# Exploring a minibinder's interface with a MarR family protein

The target is a MarR family protein from Bacteriovorax sp. BSW11_IV.

Target sequence: MIMNKSGFYLNRTTITLRTVLQNFFNKRDIDLTPEQWAIMGLVWNFQDELKSKTLSEHFFRDKSTVSRNLKKLEDKELIQFNPSLEDSREKIIKATTKSKSIQKKVYKTINDVLEIAEEGISDKDLEITLKTLAKMDDNLSSYLKRGSNV

Starting minibinder: MSLSILRVIGLAFALFQLKKFAKKVKSGEKPSKRKKRIAKIFLEGLKKHYEENGGDDEILKKAIEKYEKAIN

Folding the sequences together gives this model.
Amino acid sequence: MIMNKSGFYLNRTTITLRTVLQNFFNKRDIDLTPEQWAIMGLVWNFQDELKSKTLSEHFFRDKSTVSRNLKKLEDKELIQFNPSLEDSREKIIKATTKSKSIQKKVYKTINDVLEIAEEGISDKDLEITLKTLAKMDDNLSSYLKRGSNV
Amino acid sequence: MSLSILRVIGLAFALFQLKKFAKKVKSGEKPSKRKKRIAKIFLEGLKKHYEENGGDDEILKKAIEKYEKAIN
Repeated sequence: MIMNKSGFYLNRTTITLRTVLQNFFNKRDIDLTPEQWAIMGLVWNFQDELKSKTLSEHFFRDKSTVSRNLKKLEDKELIQFNPSLEDSREKIIKATTKSKSIQKKVYKTINDVLEIAEEGISDKDLEITLKTLAKMDDNLSSYLKRGSNV
Repeated sequence: MSLSILRVIGLAFALFQLKKFAKKVKSGEKPSKRKKRIAKIFLEGLKKHYEENGGDDEILKKAIEKYEKAIN
């Protein structure tokens, strides 16, 4: 059954993690939602090579959600859009100086939240947990691939 | 919370963990066997995402190649 023994904690832990992350952002004066942090993480990681089309089509697969959050980040002056040199109709998402000034604080805040979540858990148990979650994802993904026959 | 938001948050955490691992290796730290295995789990997750999205995202491909070198 999909709602087996692990489903309760998978769902609950996801919700709780998001809640704690938002609380930490708020108390540290980081004007981001977890969704906006996810976008900024991609923007910072790909260093001015991230096209808005790539974000909407390959990462989110939801153009309206991407457009709404990119607009909010632009309004906060955390990103800007430049035309691609390769195709002027495509836009490159650039991290602003303002966003770079908070990057270290955001990085530390993410790390602090993860340390809270992992408190009292050995590295061995963390590895086992990750392996188990990855295996469950593999099983479900394999089912989806077989489902294309129906 | 939309399905697309959950997907991207998961990607952001995977990239965060891999970037953290790669920075420590670049600084000269020698990761334990367990830390390498954990990094590989995240890398395999990125590869799975790349393949599920058609295998044509050049930026994600470059990230996967970079982190694979850092792990191996």

Every structure and binding effect described here is a computed prediction, not a measurement.

## Round 1: Phe13 to Trp, Lys48 to His, Ile59 to Trp, Ala63 to Leu

With these replacements, the binder is predicted to bind much more weakly than the starting design, which remains the incumbent. Its Lys48 forms salt bridges with target Asp137 and Asp138, whereas histidine manages only a hydrogen bond to Asp138. Losing positive charge beside these acids is a plausible cost, though the added bulk at the other positions may also matter. Binder Trp13 trades target Leu17 for Ile110, and the wider contacts of binder Trp59 do not rescue the set.

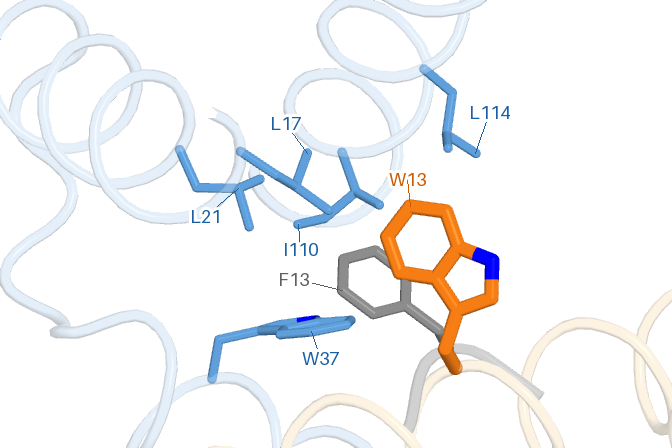
Phe13 to Trp, with the old side chain in gray, the new one in orange, and target residues including Trp37, Ile110 and Leu114 in blue. Here and below, any dashes link polar atoms that lie close in one sampled model; the text goes by what most predictions agree on, which may be fewer bonds.

## Round 2: Phe13 to Tyr, Lys48 to Arg

This pair is predicted to be deleterious. Arginine preserves the salt bridges but loses lysine's hydrogen bonds to target Ser141 and the Asp137 backbone. Tyrosine brings a hydroxyl into a hydrophobic patch and loses contact with target Leu17. Either replacement could be responsible.

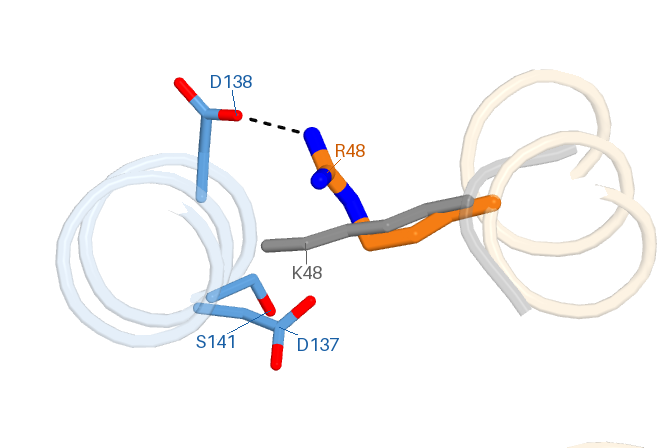
Lys48 to Arg beside target Asp137, Asp138 and Ser141.

## Round 3: Arg37 to Leu, Ile41 to Lys

Predicted binding is much weaker. Leucine cannot reproduce the salt bridge from binder Arg37 to target Glu127. Lysine still lies against target Leu130, but puts a charge where isoleucine offers only hydrocarbon, so both sites probably become poorer chemical matches.

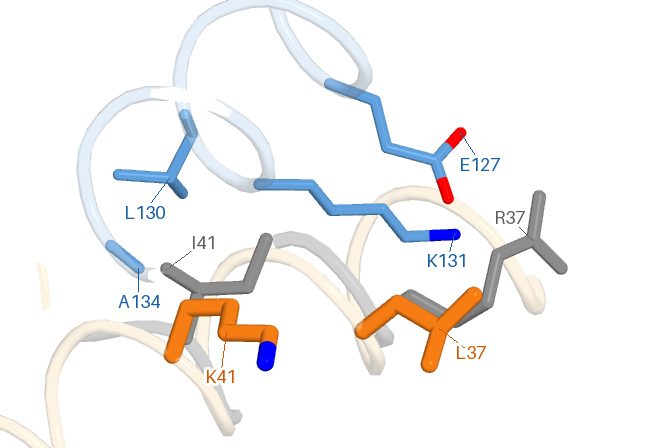
Arg37 to Leu and Ile41 to Lys near target Glu127, Leu130 and Lys131.

## Round 4: Gln17 to His, Lys19 to Asn, Asn53 to Ser, Asp57 to Val

This variant is predicted to bind more tightly and becomes the incumbent. Binder Asn19 hydrogen-bonds to target Asn45, which lysine only grazes. Valine keeps aspartate's contacts with target His58 and Phe59, and a nonpolar side chain may suit those rings better. Binder position 53 switches its hydrogen bonding from target Arg61 to His58, while binder His17 has no lasting contact. The gain cannot be assigned to any one replacement.

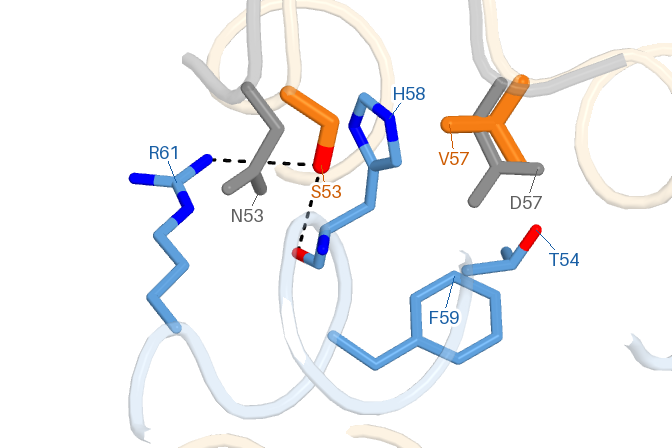
Asp57 to Val and Asn53 to Ser near target His58, Phe59 and Arg61.

## Round 5: Ile5 to Thr, Ala12 to Leu

Together these are predicted to be beneficial, and both join the incumbent. Binder Leu12 retains alanine's contacts with target Trp37 and Ala38 and extends to Gly41 and Leu42. Because glycine has no side chain, the target helix probably offers a hollow that leucine can fill. Binder Thr5, which stays against target Glu35 and exchanges Thr65 for Pro34, may contribute too.

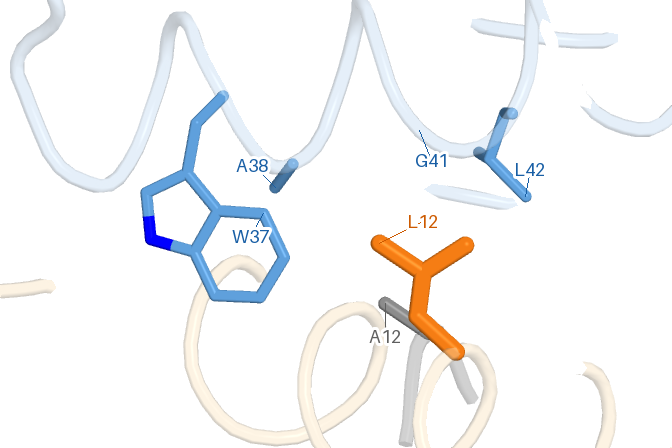
Ala12 to Leu against target Trp37, Ala38, Gly41 and Leu42.

## Round 6: Met1 to Arg, Arg37 to Met, Ile38 to Pro, Ile59 to Val

The combination is predicted to bind more weakly than the new incumbent. Binder position 1 loses its packing against target Arg18 and Pro34, and binder Met37 cannot form the salt bridge to target Glu127. Proline also loses contact with Glu127 and may distort the binder's second helix. Valine falls short of target Leu50.

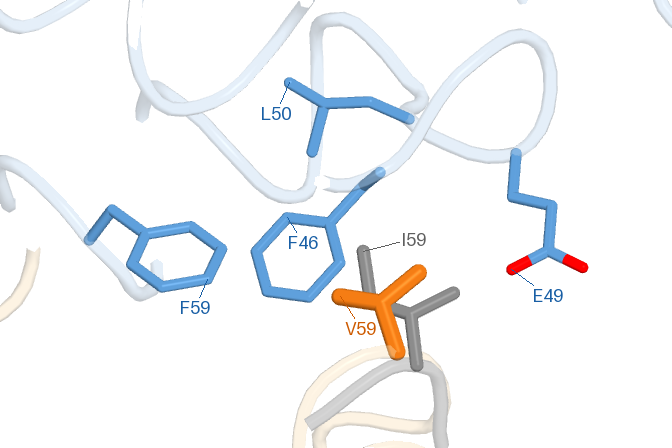
Ile59 to Val among target Phe46, Glu49, Leu50 and Phe59.

## Round 7: Leu12 to Val, Leu15 to Asn, Phe16 to Gln, Ser53 to Val

These replacements are predicted to be strongly deleterious. Binder Val12 no longer reaches target Trp37 or Ala38, binder Asn15 loses target Phe46, and binder Gln16 keeps target Tyr107 but loses Asn111. Thinning the first helix's hydrophobic face is the likely problem. Binder Ser53, which hydrogen-bonds to target Arg61 in the current incumbent, gives way to a valine against target His58.

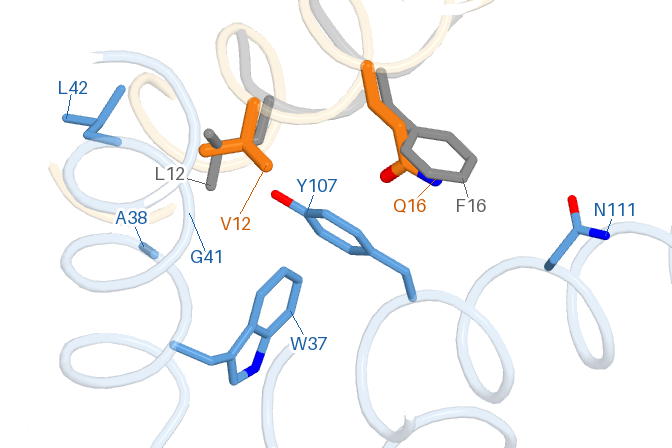
Leu12 to Val and Phe16 to Gln, with target residues including Trp37, Leu42, Tyr107 and Asn111.

## Round 8: Asn19 to Leu, Leu60 to Arg

Weaker binding is predicted for this pair. Leucine's side chain cannot hydrogen-bond to target Asn45, and arginine gives up binder Leu60's glancing contacts with target Phe46 and Phe59. Binder Leu15 and Val57 also lose packing, suggesting that the disturbance spreads beyond the replaced residues.

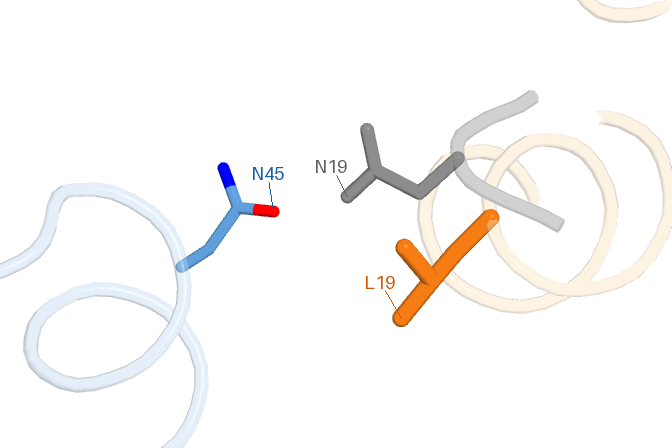
Asn19 to Leu beside target Asn45.

## Round 9: Val8 to Tyr, Ile38 to Tyr

The double tyrosine variant is predicted to bind much more weakly. Both rings add hydrogen bonds to the target backbone, but binder position 8 loses target Ala38, and binder Leu11 and Arg34 lose packing nearby. The rings may be too large for sites that accommodate compact, branched side chains.

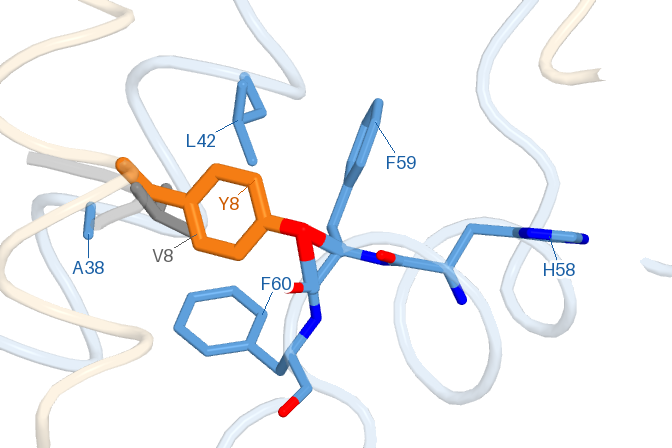
Val8 to Tyr among target Ala38, Leu42, His58, Phe59 and Phe60.

## Round 10: Ser27 to Ala, Ile59 to Val

The predicted effect is neutral, so the incumbent stays. Binder position 27 has no stable target contact in either form. Valine loses target Leu50 but keeps Phe46, Glu49 and Phe59, which appears to be enough.

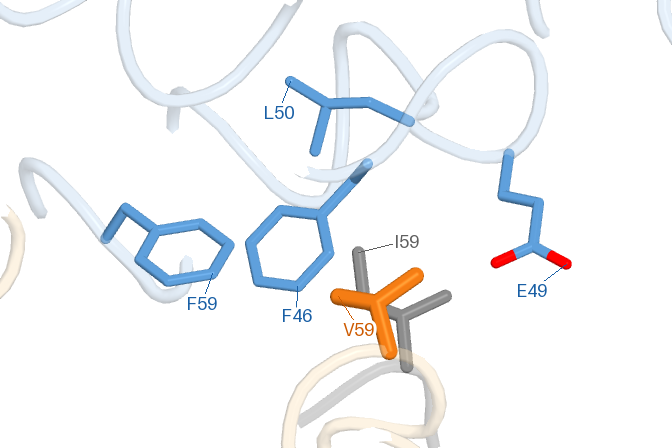
Ile59 to Val beside target Phe46, Glu49, Leu50 and Phe59.

## Round 11: Lys26 to Glu, Glu51 to Lys

These charge reversals leave predicted binding about the same and are not kept. Neither position engages the target consistently before or after, and the binder's net charge is unchanged, which probably explains the tolerance.

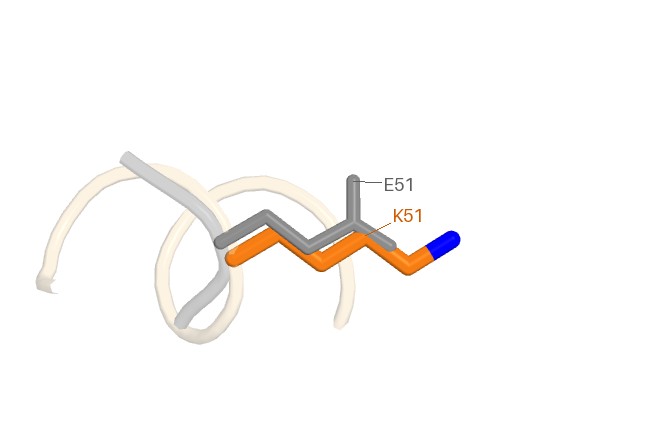
Glu51 to Lys, with no target residue close enough to draw.

## Round 12: Ile41 to Val, Ile59 to Val

Shortening both isoleucines is predicted to be neutral, and the incumbent stands. Binder Val41 still touches target Leu130 and Lys131, while binder Val59 again gives up only target Leu50. Unlike the lysine of round 3, valine keeps position 41 nonpolar, which may matter more than its exact size.

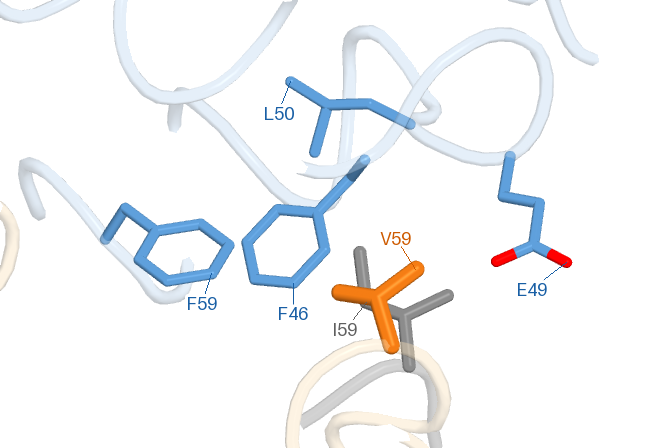
Ile59 to Val, with target Phe46, Glu49, Leu50 and Phe59 around it.

## Round 13: Ser53 to Val, Ile59 to Val

This variant is predicted to bind about as tightly as the incumbent and is not adopted. Binder Val59 behaves as before. Binder Val53 trades the hydrogen bond to target Arg61 for packing and a backbone hydrogen bond with target His58. Its tolerance here points to the first-helix replacements as the source of round 7's loss.

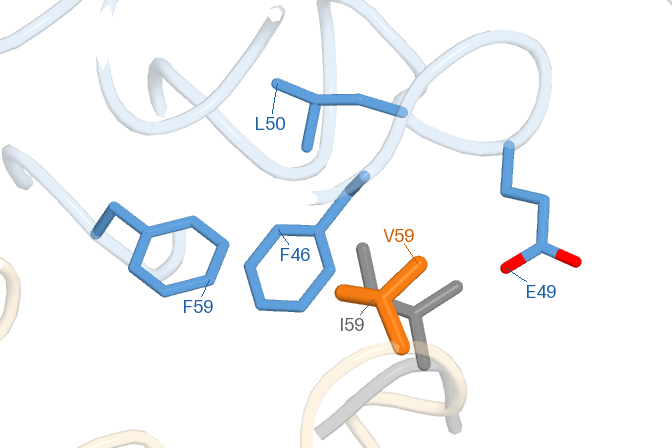
Ile59 to Val facing target Phe46, Glu49, Leu50 and Phe59.

## Round 14: Leu15 to Asn, Arg34 to Asn, Ile38 to Tyr, Lys48 to Ala

The set is predicted to be strongly deleterious. Replacing binder Arg34 and Lys48 removes their salt bridges to target Glu127, Asp137 and Asp138. Binder Asn15 loses target Phe46 and takes over the hydrogen bond to target Asn45 from binder Asn19. The tyrosine's new contacts with target Asp123 and Leu126 evidently do not compensate.

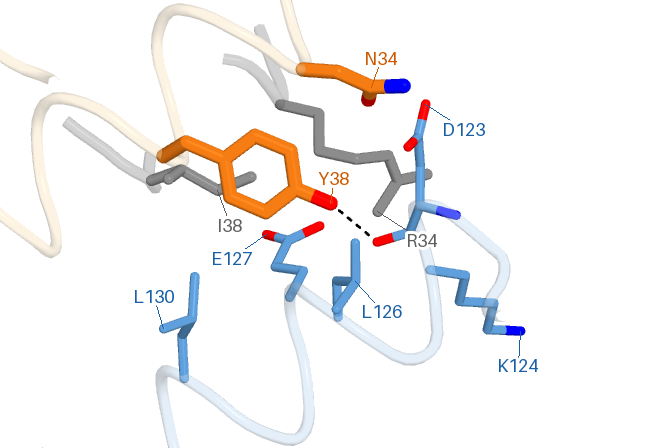
Ile38 to Tyr and Arg34 to Asn near target Asp123, Lys124, Leu126, Glu127 and Leu130.

## Round 15: Leu12 to Glu, Phe13 to Leu, Arg34 to His, Arg37 to Leu

Here the binder is predicted to bind more weakly. Glutamate hydrogen-bonds to the backbone of target Leu42, but loses Trp37 and Ala38 and brings charge into a nonpolar site. Binder Leu13 only brushes target Ile110. Both arginine salt bridges to target Glu127 disappear, although histidine supplies a hydrogen bond. Any of these losses could contribute.

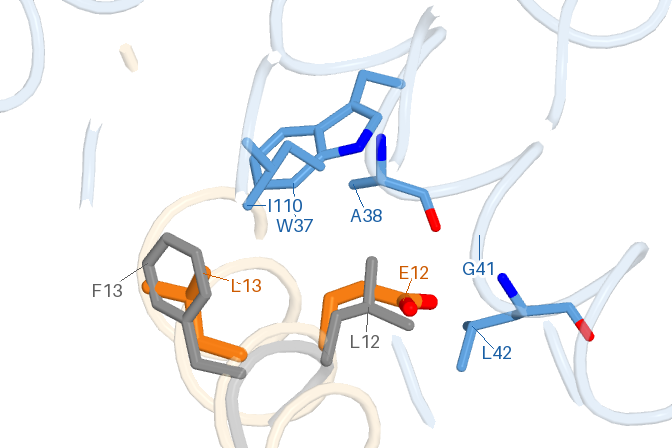
Leu12 to Glu and Phe13 to Leu near target Trp37, Ala38, Gly41, Leu42 and Ile110.

## Round 16: Ser2 to Asn, Lys62 to Arg

This pair is predicted to be neutral and is not carried forward. Binder position 2 makes only marginal contact either way. Binder Arg62 gains a salt bridge to target Glu49, perhaps worth little because water competes for charges at the edge of an interface.

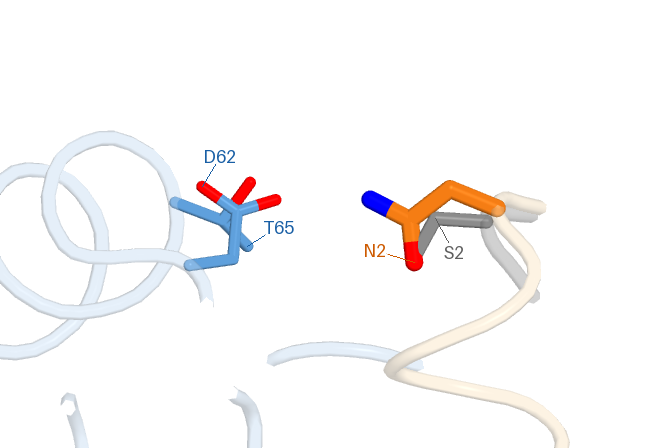
Ser2 to Asn near target Asp62 and Thr65.

## Round 17: Phe13 to Leu, Leu15 to Phe, Asn19 to Tyr, Ile38 to Ala

Much weaker binding is predicted. Binder Phe15 preserves contact with target Asn45 and Phe46, but the other replacements all give something up. Leucine scarcely reaches target Ile110, tyrosine loses the hydrogen bond to target Asn45, and alanine surrenders nearly all contact with target Glu127 and Leu130. The damage may be cumulative.

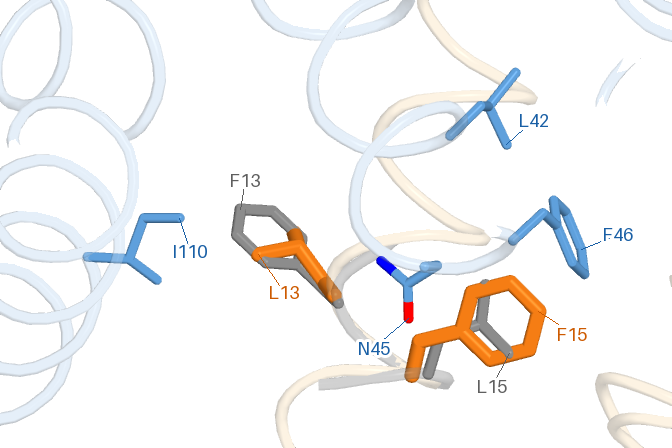
Leu15 to Phe and Phe13 to Leu near target Leu42, Asn45, Phe46 and Ile110.

## Round 18: Leu11 to Asp, Leu15 to Asn

Making both positions polar is predicted to be deleterious. Binder position 11 loses target Phe59, and position 15 loses target Phe46 while staying against Asn45. Short polar side chains are probably poor substitutes for leucine against these aromatic rings.

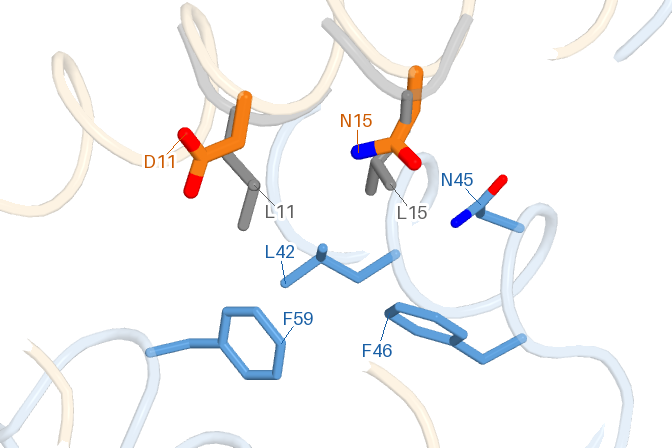
Leu11 to Asp and Leu15 to Asn near target Leu42, Asn45, Phe46 and Phe59.

## The final design

The best design is the incumbent from round 5, predicted to bind much more tightly than the start. It carries Ile5 to Thr, Ala12 to Leu, Gln17 to His, Lys19 to Asn, Asn53 to Ser and Asp57 to Val.

Final sequence: MSLSTLRVIGLLFALFHLNKFAKKVKSGEKPSKRKKRIAKIFLEGLKKHYEESGGDVEILKKAIEKYEKAIN

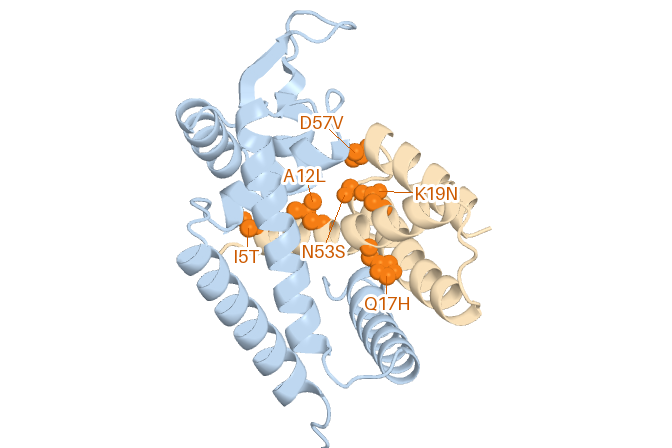
The final complex, with the target in pale blue, the binder in pale orange, and side chains that differ from the start as orange spheres.

## What this target wants from a binder

Because every round combines replacements, preferences at single positions are inferences. The predictions favor a hydrophobic face on the binder's first helix: compact Val8 against target Ala38, Leu12 across the target surface from Trp37 to Leu42, and Leu11 and Leu15 against target Phe59 and Phe46. Binder Phe13 and Phe16 extend this face to target Ile110 and Tyr107, while Asn19 offers a small polar partner for target Asn45.

On the second helix, they favor Arg34 and Arg37 opposite target Glu127, and Lys48 opposite target Asp137 and Asp138. Between these charges, binder Ile38 and either isoleucine or valine at 41 cover target Leu130. Further along, binder Val57 and either isoleucine or valine at 59 suit the target's aromatic patch around Phe59.

The predictions disfavor combinations that shrink the first helix's hydrophobic residues or make them polar, strip away the second helix's salt bridges, or put bulky rings at positions 8 and 38. Extra hydrogen bonds or a peripheral salt bridge do not by themselves ensure tighter predicted binding.